# Fitting a nanobody to the loops of a cupin domain

How can a binder grip a surface where nonpolar rings, charges of both signs and exposed backbone lie side by side? Covering the rings is favorable, but any polar group covered along with them loses its water and needs a new partner. This is the problem posed by our target, a cupin domain protein from Alphaproteobacteria, at a site made of loops and a short stretch of strand.

Target sequence: MPFPKFFADLPELDAPFDPAAVTARAIAGPEALAVFFEIHQDTSIAPHSHGDQWGMVIDGELHLKLEGEPRIFHPGESYDIPAGTVHSAFIPAGTRLLDVFAEPDRYKVKRG

Starting nanobody: EVQLVESGGGLVQAGGSLRLSCVASGITIENVQLAWYRQPPGNERDWVATIFQRDITYADSVKGRFTVSRDNAKNTLYLQMNSLEPEDTATYYCWDGLFNIWGQGTLVTVSS

All structures and binding effects here are model predictions, so experiments might tell a different story. Numbering runs sequentially along each chain, without an antibody numbering scheme. Mutations are always in the nanobody, and each variant is built on and compared with the parent sequence, the best design up to that point.

## 1. Phe52→Tyr

Q: What does Phe52→Tyr, which adds a hydroxyl to a CDR2 ring, do?

A: Predicted binding is essentially unchanged, and Phe52 stays. Either ring rests against the target's Pro16, Arg106 and Tyr107. The shared ring probably does the work, with the hydroxyl adding little.

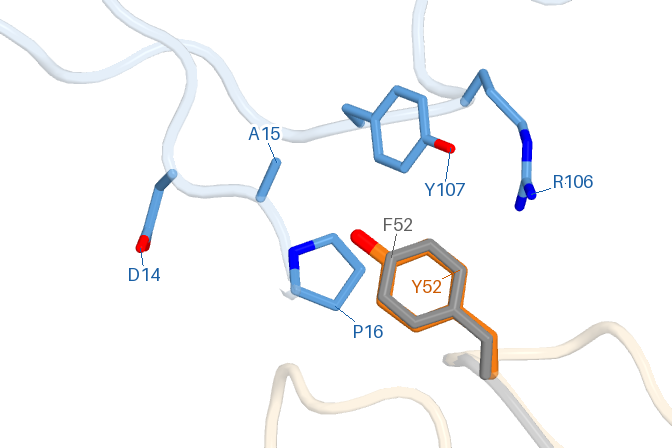
Phe52→Tyr near target Pro16, Arg106 and Tyr107, with the old side chain gray, the new one orange and target residues blue. The close-ups each come from a single predicted structure, whose polar contacts are dashed; the text goes by what most predictions agree on, which may be fewer bonds.

## 2. Asp55→Asn

Q: What happens when Asp55→Asn removes a negative charge from CDR2?

A: The variant underperforms in silico, so Asp55 is kept. Aspartate forms a salt bridge with target Arg106, despite lying near the like-charged Glu103. Asparagine only grazes target Ser49 and His50. The attraction appears to be worth more than the repulsion costs.

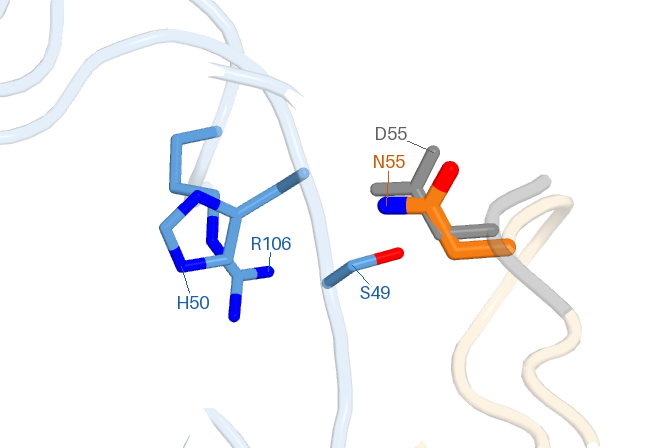
Asp55→Asn beside target Ser49, His50 and Arg106.

## 3. Val32→Ile + Arg54→Lys

Q: How do the conservative mutations Val32→Ile + Arg54→Lys, in CDR1 and CDR2, fare?

A: They are predicted to boost binding, and both enter the parent sequence. Position 54 moves its salt bridge from target Asp105 to Glu103, while Ile32, like valine, just brushes target Pro16. The nanobody's Leu98 loses its contact with Pro16 and its backbone hydrogen bond to target Asp18. These contacts do not clearly explain the gain.

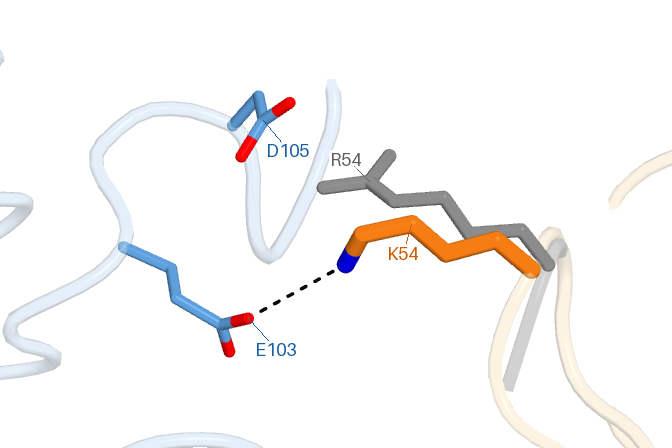
Arg54→Lys with target Glu103 and Asp105.

## 4. Thr50→Asn + Lys54→Asn

Q: What follows from placing amides in CDR2 with Thr50→Asn + Lys54→Asn?

A: Predicted binding falls sharply, and the variant is dropped. In the parent, Thr50 hydrogen-bonds to the backbone of target Pro47 and lies against His48, while Lys54 pairs with Glu103. The variant cannot be placed reliably on the target, so its contacts are unknown and either mutation could be responsible.

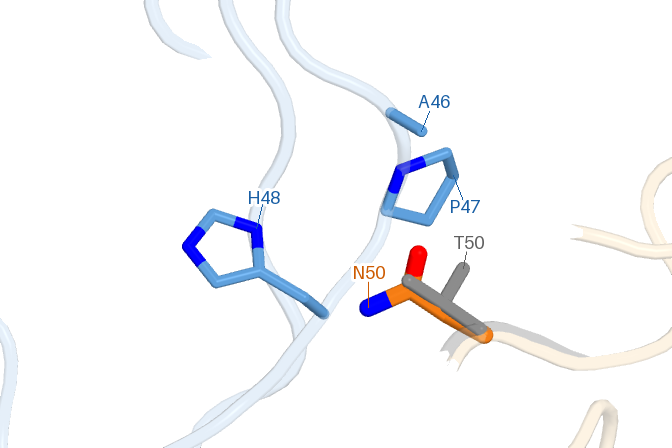
Thr50→Asn, overlaid on the parent's pose, near target Ala46, Pro47 and His48.

## 5. Asn31→Trp + Lys54→Asn

Q: And what of Asn31→Trp + Lys54→Asn, with a large ring in CDR1?

A: This variant underperforms badly in silico and is set aside. Asn31 only skims target Ala15, Pro16 and Lys108, and no trustworthy pose shows where tryptophan would go. Lys54→Asn, which removes the charge that pairs with target Glu103, again falls under suspicion, but it is never tested alone.

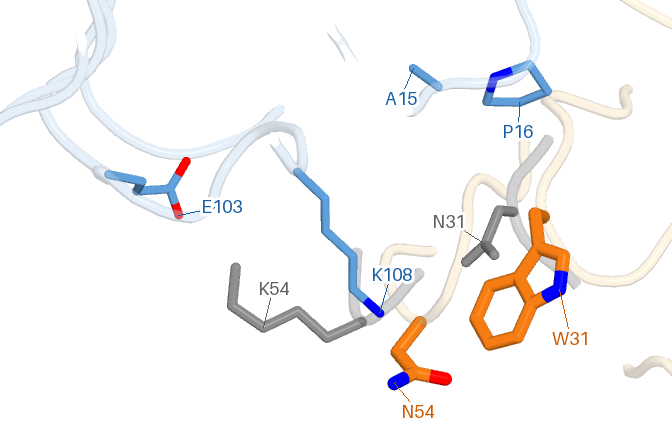
Asn31→Trp + Lys54→Asn with target Ala15, Pro16, Glu103 and Lys108.

## 6. Asn31→Arg + Phe52→Leu

Q: What is the effect of Asn31→Arg + Phe52→Leu, which adds a charge and removes a ring?

A: The pair is predicted to diminish binding greatly, and the parent stands. Arg31 gains a salt bridge to target Asp14 but presses against the positive Lys108. Leu52 touches target Pro16 and His48, giving up Arg106 and Tyr107. Charge repulsion, the missing ring or both may be to blame.

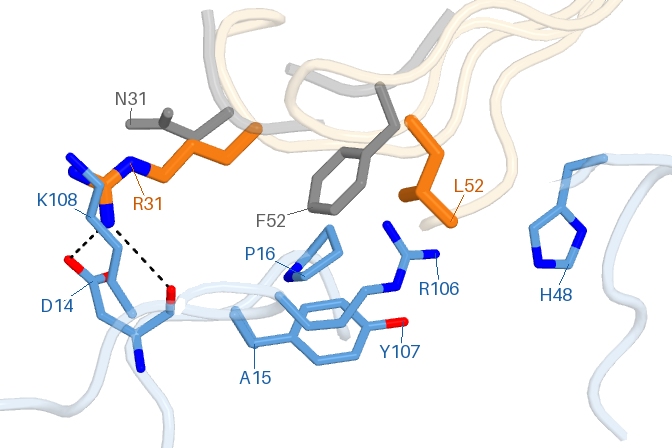
Asn31→Arg + Phe52→Leu among target Asp14, Pro16, His48, Arg106, Tyr107 and Lys108.

## 7. Ile32→Leu + Leu98→Lys

Q: How does Ile32→Leu + Leu98→Lys, which brings a charge into CDR3, compare?

A: It outperforms the parent in silico and replaces it. Leu98 lies against target Phe17 and Asp18; Lys98 covers Pro16 and Phe17 and restores the backbone hydrogen bond to Asp18. Lysine's long carbon chain may suit these rings, and no salt bridge appears. Position 32 still only brushes Pro16, while Asn31 gains a hydrogen bond to target Asp14. Neither mutation can claim sole credit.

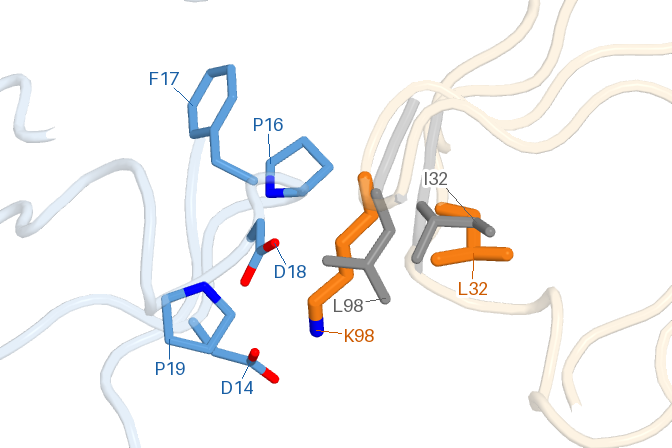
Ile32→Leu + Leu98→Lys along target Pro16, Phe17 and Asp18.

## 8. Ile29→Leu + Lys98→Arg

Q: What comes of Ile29→Leu + Lys98→Arg, which preserves charge in both CDR1 and CDR3?

A: Binding is predicted to diminish, so neither mutation is retained. Position 29 makes no lasting target contact either way. Arg98 still covers target Pro16 and Phe17 but loses the backbone bond to Asp18, and Lys54 parts from target Glu103. These losses may outweigh new contacts from Asn31 and Gln33.

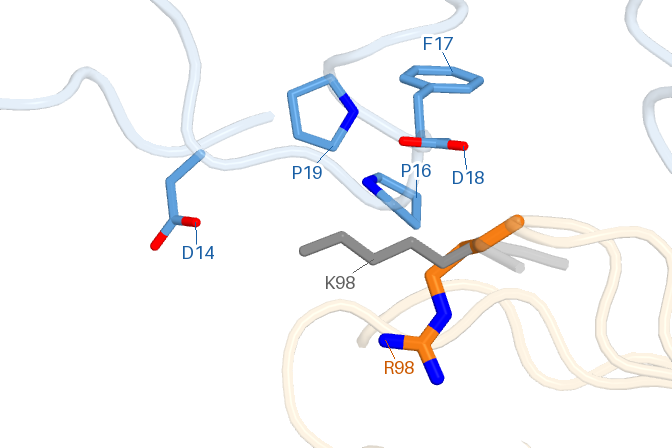
Lys98→Arg beside target Pro16, Phe17 and Asp18.

## 9. Phe52→Trp + Phe99→Trp

Q: What do larger rings in CDR2 and CDR3, Phe52→Trp + Phe99→Trp, bring?

A: The variant falls far below the parent in silico and is discarded. Trp52 keeps the old contacts and adds target Phe17, Ile45 and His48, while Trp99 meets target Asp18 as phenylalanine does. Asn31 loses its hydrogen bonding to target Asp14. Extra bulk may shift the fit, so a broader contact need not be a better one.

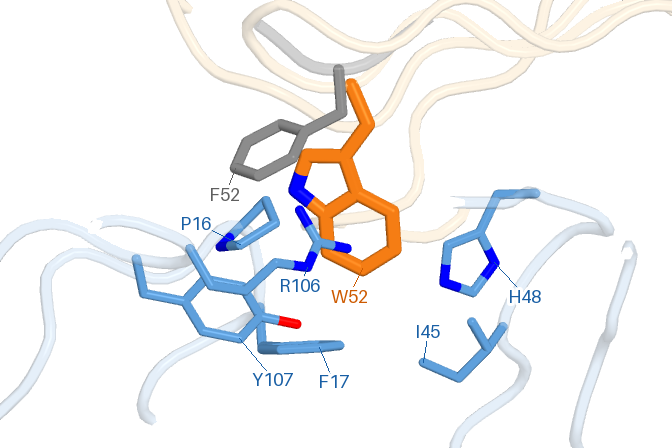
Phe52→Trp amid target Pro16, Phe17, Ile45, His48, Arg106 and Tyr107.

## 10. Thr57→Val + Gly97→Met

Q: How does the more hydrophobic combination Thr57→Val + Gly97→Met perform?

A: Predicted binding drops steeply, leaving the parent in place. In CDR2, valine keeps threonine's contacts with target His48 and Val86 but has no hydroxyl, and hydrogen bonding to Ser49 disappears. In CDR3, methionine reaches target Pro16, Phe17 and Ile45, where glycine only grazes Pro16. Lost hydrogen bonds or crowding could explain the drop.

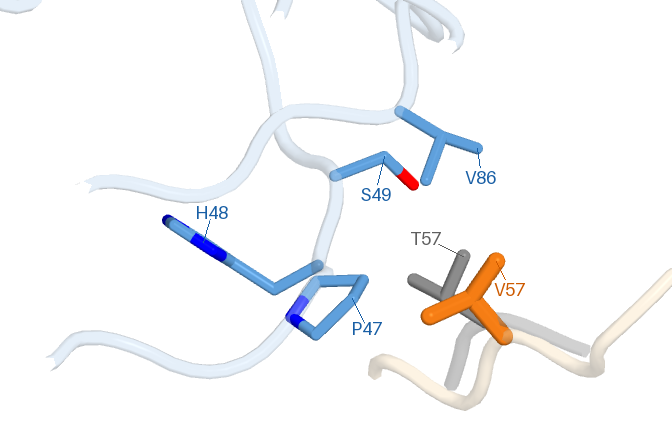
Thr57→Val next to target His48, Ser49 and Val86.

## 11. Asn100→Gln

Q: What difference does one more methylene in CDR3, Asn100→Gln, make?

A: It is predicted to boost binding, and Gln100 joins the parent sequence. Asparagine has no stable target contact, whereas glutamine lies against target Ser44 and hydrogen-bonds to its backbone. The longer side chain apparently brings the amide within reach of the strand. The gain comes despite some lost contacts, including a hydrogen bond from Asn31 to target Asp14.

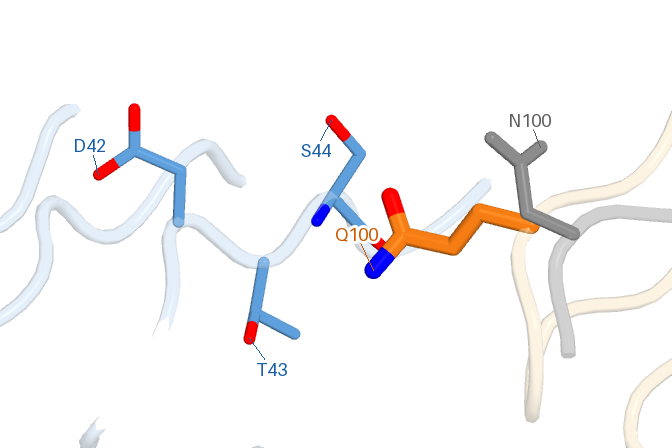
Asn100→Gln near target Asp42, Thr43 and Ser44.

## 12. Leu32→Ile + Gln53→Asn

Q: Where does Leu32→Ile + Gln53→Asn, in CDR1 and CDR2, lead?

A: This variant outperforms the parent in silico and is carried forward. Ile32 now sits firmly against target Pro16, and Asn53 gives up glutamine's faint contact with target Asp105 and Arg106. Closer packing may help, but isoleucine only brushed Pro16 in earlier designs, so its effect probably depends on its surroundings.

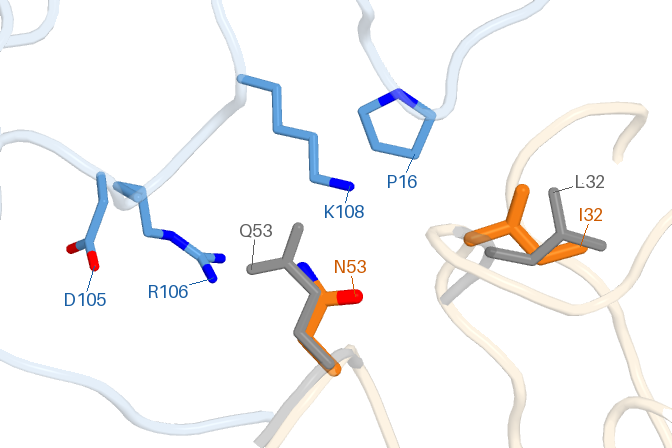
Leu32→Ile + Gln53→Asn with target Pro16, Asp105 and Arg106.

## 13. Phe99→Tyr + Gln100→Asn

Q: How does CDR3 respond to Phe99→Tyr + Gln100→Asn?

A: The pair is predicted to diminish binding severely and is not adopted. Tyr99 keeps the contact with target Asp18, but Asn100 no longer reaches target Ser44, and the nanobody's Trp95 loses touch with it too. Reversing the previous gain at position 100 likely contributes, though tyrosine may add to the cost.

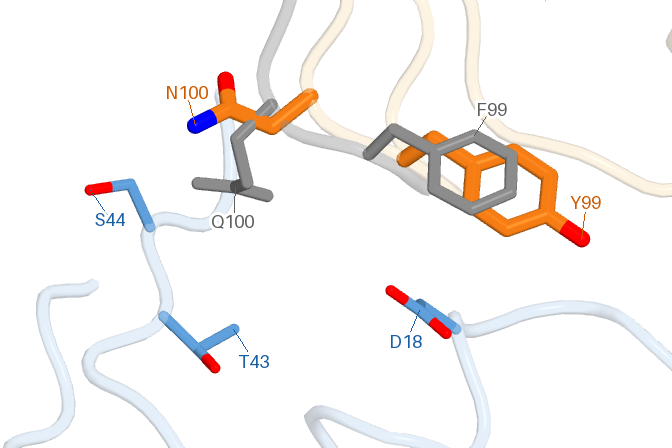
Phe99→Tyr + Gln100→Asn with target Asp18, Thr43 and Ser44.

## 14. Thr57→His + Trp95→Tyr

Q: What results from Thr57→His + Trp95→Tyr, in CDR2 and CDR3?

A: The variant underperforms by a wide margin in silico, and the parent remains. His57 preserves hydrogen bonding to target Ser49, but both it and the framework's Trp47 lose target Val86. Tryptophan at 95 covers target Ser44 and Ala46, whereas tyrosine hardly reaches Ser44. Poorer packing at either place may be responsible.

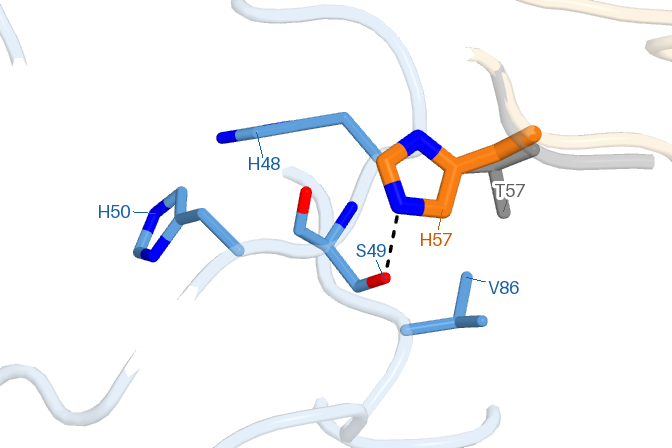
Thr57→His beside target His48, Ser49, His50 and Val86.

## 15. Ile32→Tyr + Thr50→Asn

Q: What does the target make of Ile32→Tyr + Thr50→Asn?

A: Modelled binding is much weaker, so both mutations are dropped. Tyr32 still contacts target Pro16. Asn50 lies against target Pro47 and His48 but lacks threonine's hydrogen bond to the Pro47 backbone. That loss is a plausible cause, although tyrosine's bulk may also matter.

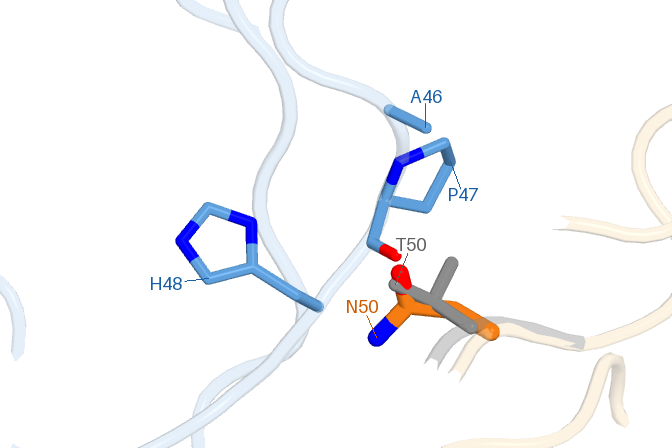
Thr50→Asn by target Ala46, Pro47 and His48.

## 16. Gln100→Asp

Q: What happens with an acid in CDR3, Gln100→Asp?

A: It underperforms in silico, and Gln100 stays. Aspartate loses the packing and hydrogen bond with target Ser44. Trp95 also releases Ser44, and Gln33 releases target Ala46. Like asparagine, aspartate seems too short to reach the strand.

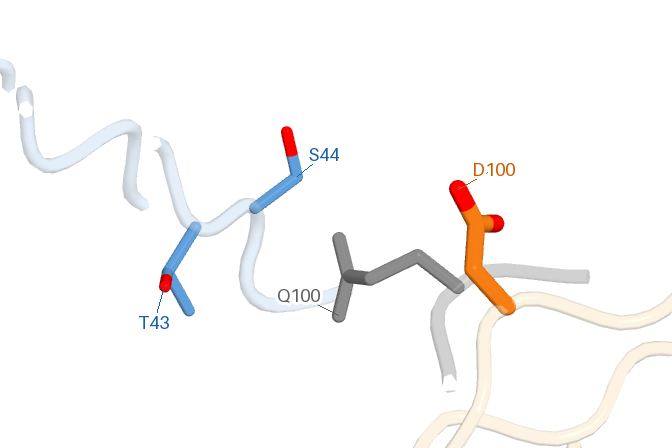
Gln100→Asp near target Thr43 and Ser44.

## 17. Phe99→Lys

Q: What does Phe99→Lys do, placing a positive charge beside target Asp18?

A: Predicted binding holds about level, and the parent keeps Phe99. Lysine maintains the contact with Asp18 and adds a salt bridge. The cost of taking water from the charges, or of losing the ring, may cancel the benefit.

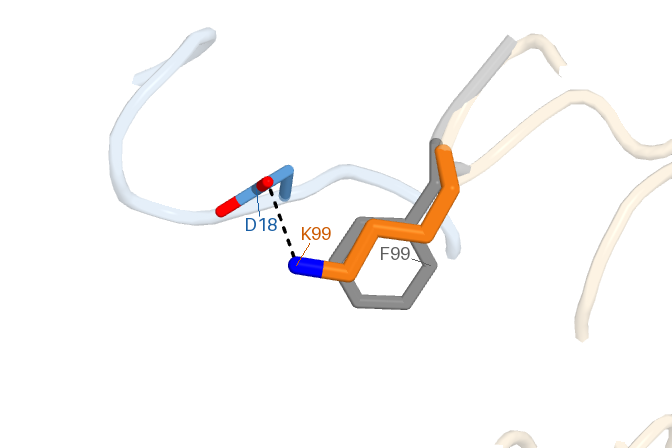
Phe99→Lys with target Asp18.

## 18. Thr50→Asn + Phe52→Asn

Q: How does CDR2 fare with Thr50→Asn + Phe52→Asn?

A: The variant underperforms heavily in silico and is rejected. In the parent, these positions engage target Pro47 and His48 along with Pro16, Arg106 and Tyr107. No dependable pose emerges for the variant, perhaps because neighboring supports are altered together.

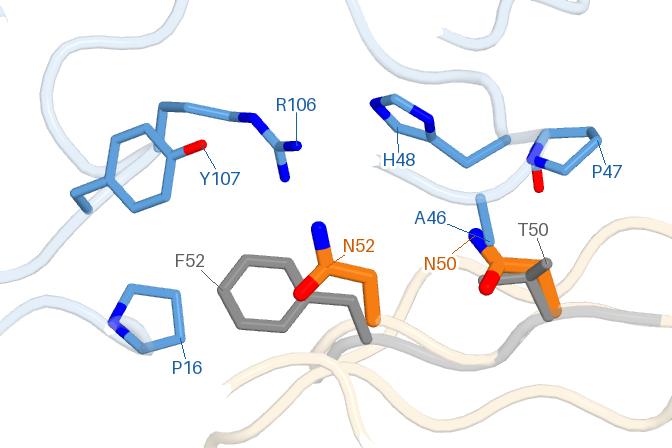
Thr50→Asn + Phe52→Asn, overlaid on the parent's pose, with target Pro16, Pro47, His48, Arg106 and Tyr107.

## The final design

The best design is variant 12, carrying Val32→Ile + Gln53→Asn + Arg54→Lys + Leu98→Lys + Asn100→Gln. It far outperforms the starting nanobody in silico, and its interface is predicted with confidence.

Final sequence: EVQLVESGGGLVQAGGSLRLSCVASGITIENIQLAWYRQPPGNERDWVATIFNKDITYADSVKGRFTVSRDNAKNTLYLQMNSLEPEDTATYYCWDGKFQIWGQGTLVTVSS

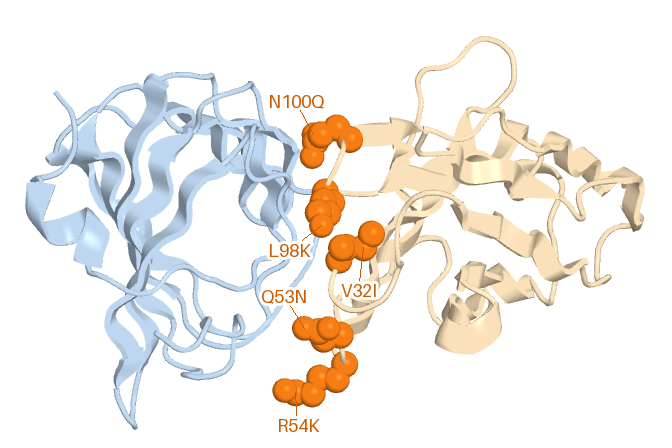
The final complex, with the target pale blue, the nanobody pale orange and side chains that differ from the start as orange spheres.

## What this target wants

The predictions favor a binder that covers the target's rings while hydrogen-bonding to its backbone. In CDR2, they favor Phe or Tyr at 52 against target Pro16, Arg106 and Tyr107, and an acid at 55 to pair with Arg106. Threonines at 50 and 57 combine compact packing with hydrogen bonds to target Pro47 and Ser49, although neither is mutated alone. Lys54 belongs to the favored sequence, but its salt bridge is absent from the final interface.

In CDR3, the predictions favor an amide at 100 long enough to reach target Ser44, and Lys98 lying along target Pro16, Phe17 and Asp18 with its backbone bond intact. Position 99 accepts Phe or Lys. Ile32 against target Pro16, Gln33 at Ala46, Trp47 over Pro47 and Val86, and Trp95 over Ser44 and Ala46 complete the interface.

The clearest things to avoid are neutralizing Asp55 and shortening Gln100. Paired mutations also warn, less directly, against asparagine at 50 or 54, replacing Thr57, and removing or enlarging the ring at 52. Added bulk or an extra salt bridge does not by itself improve predicted binding here.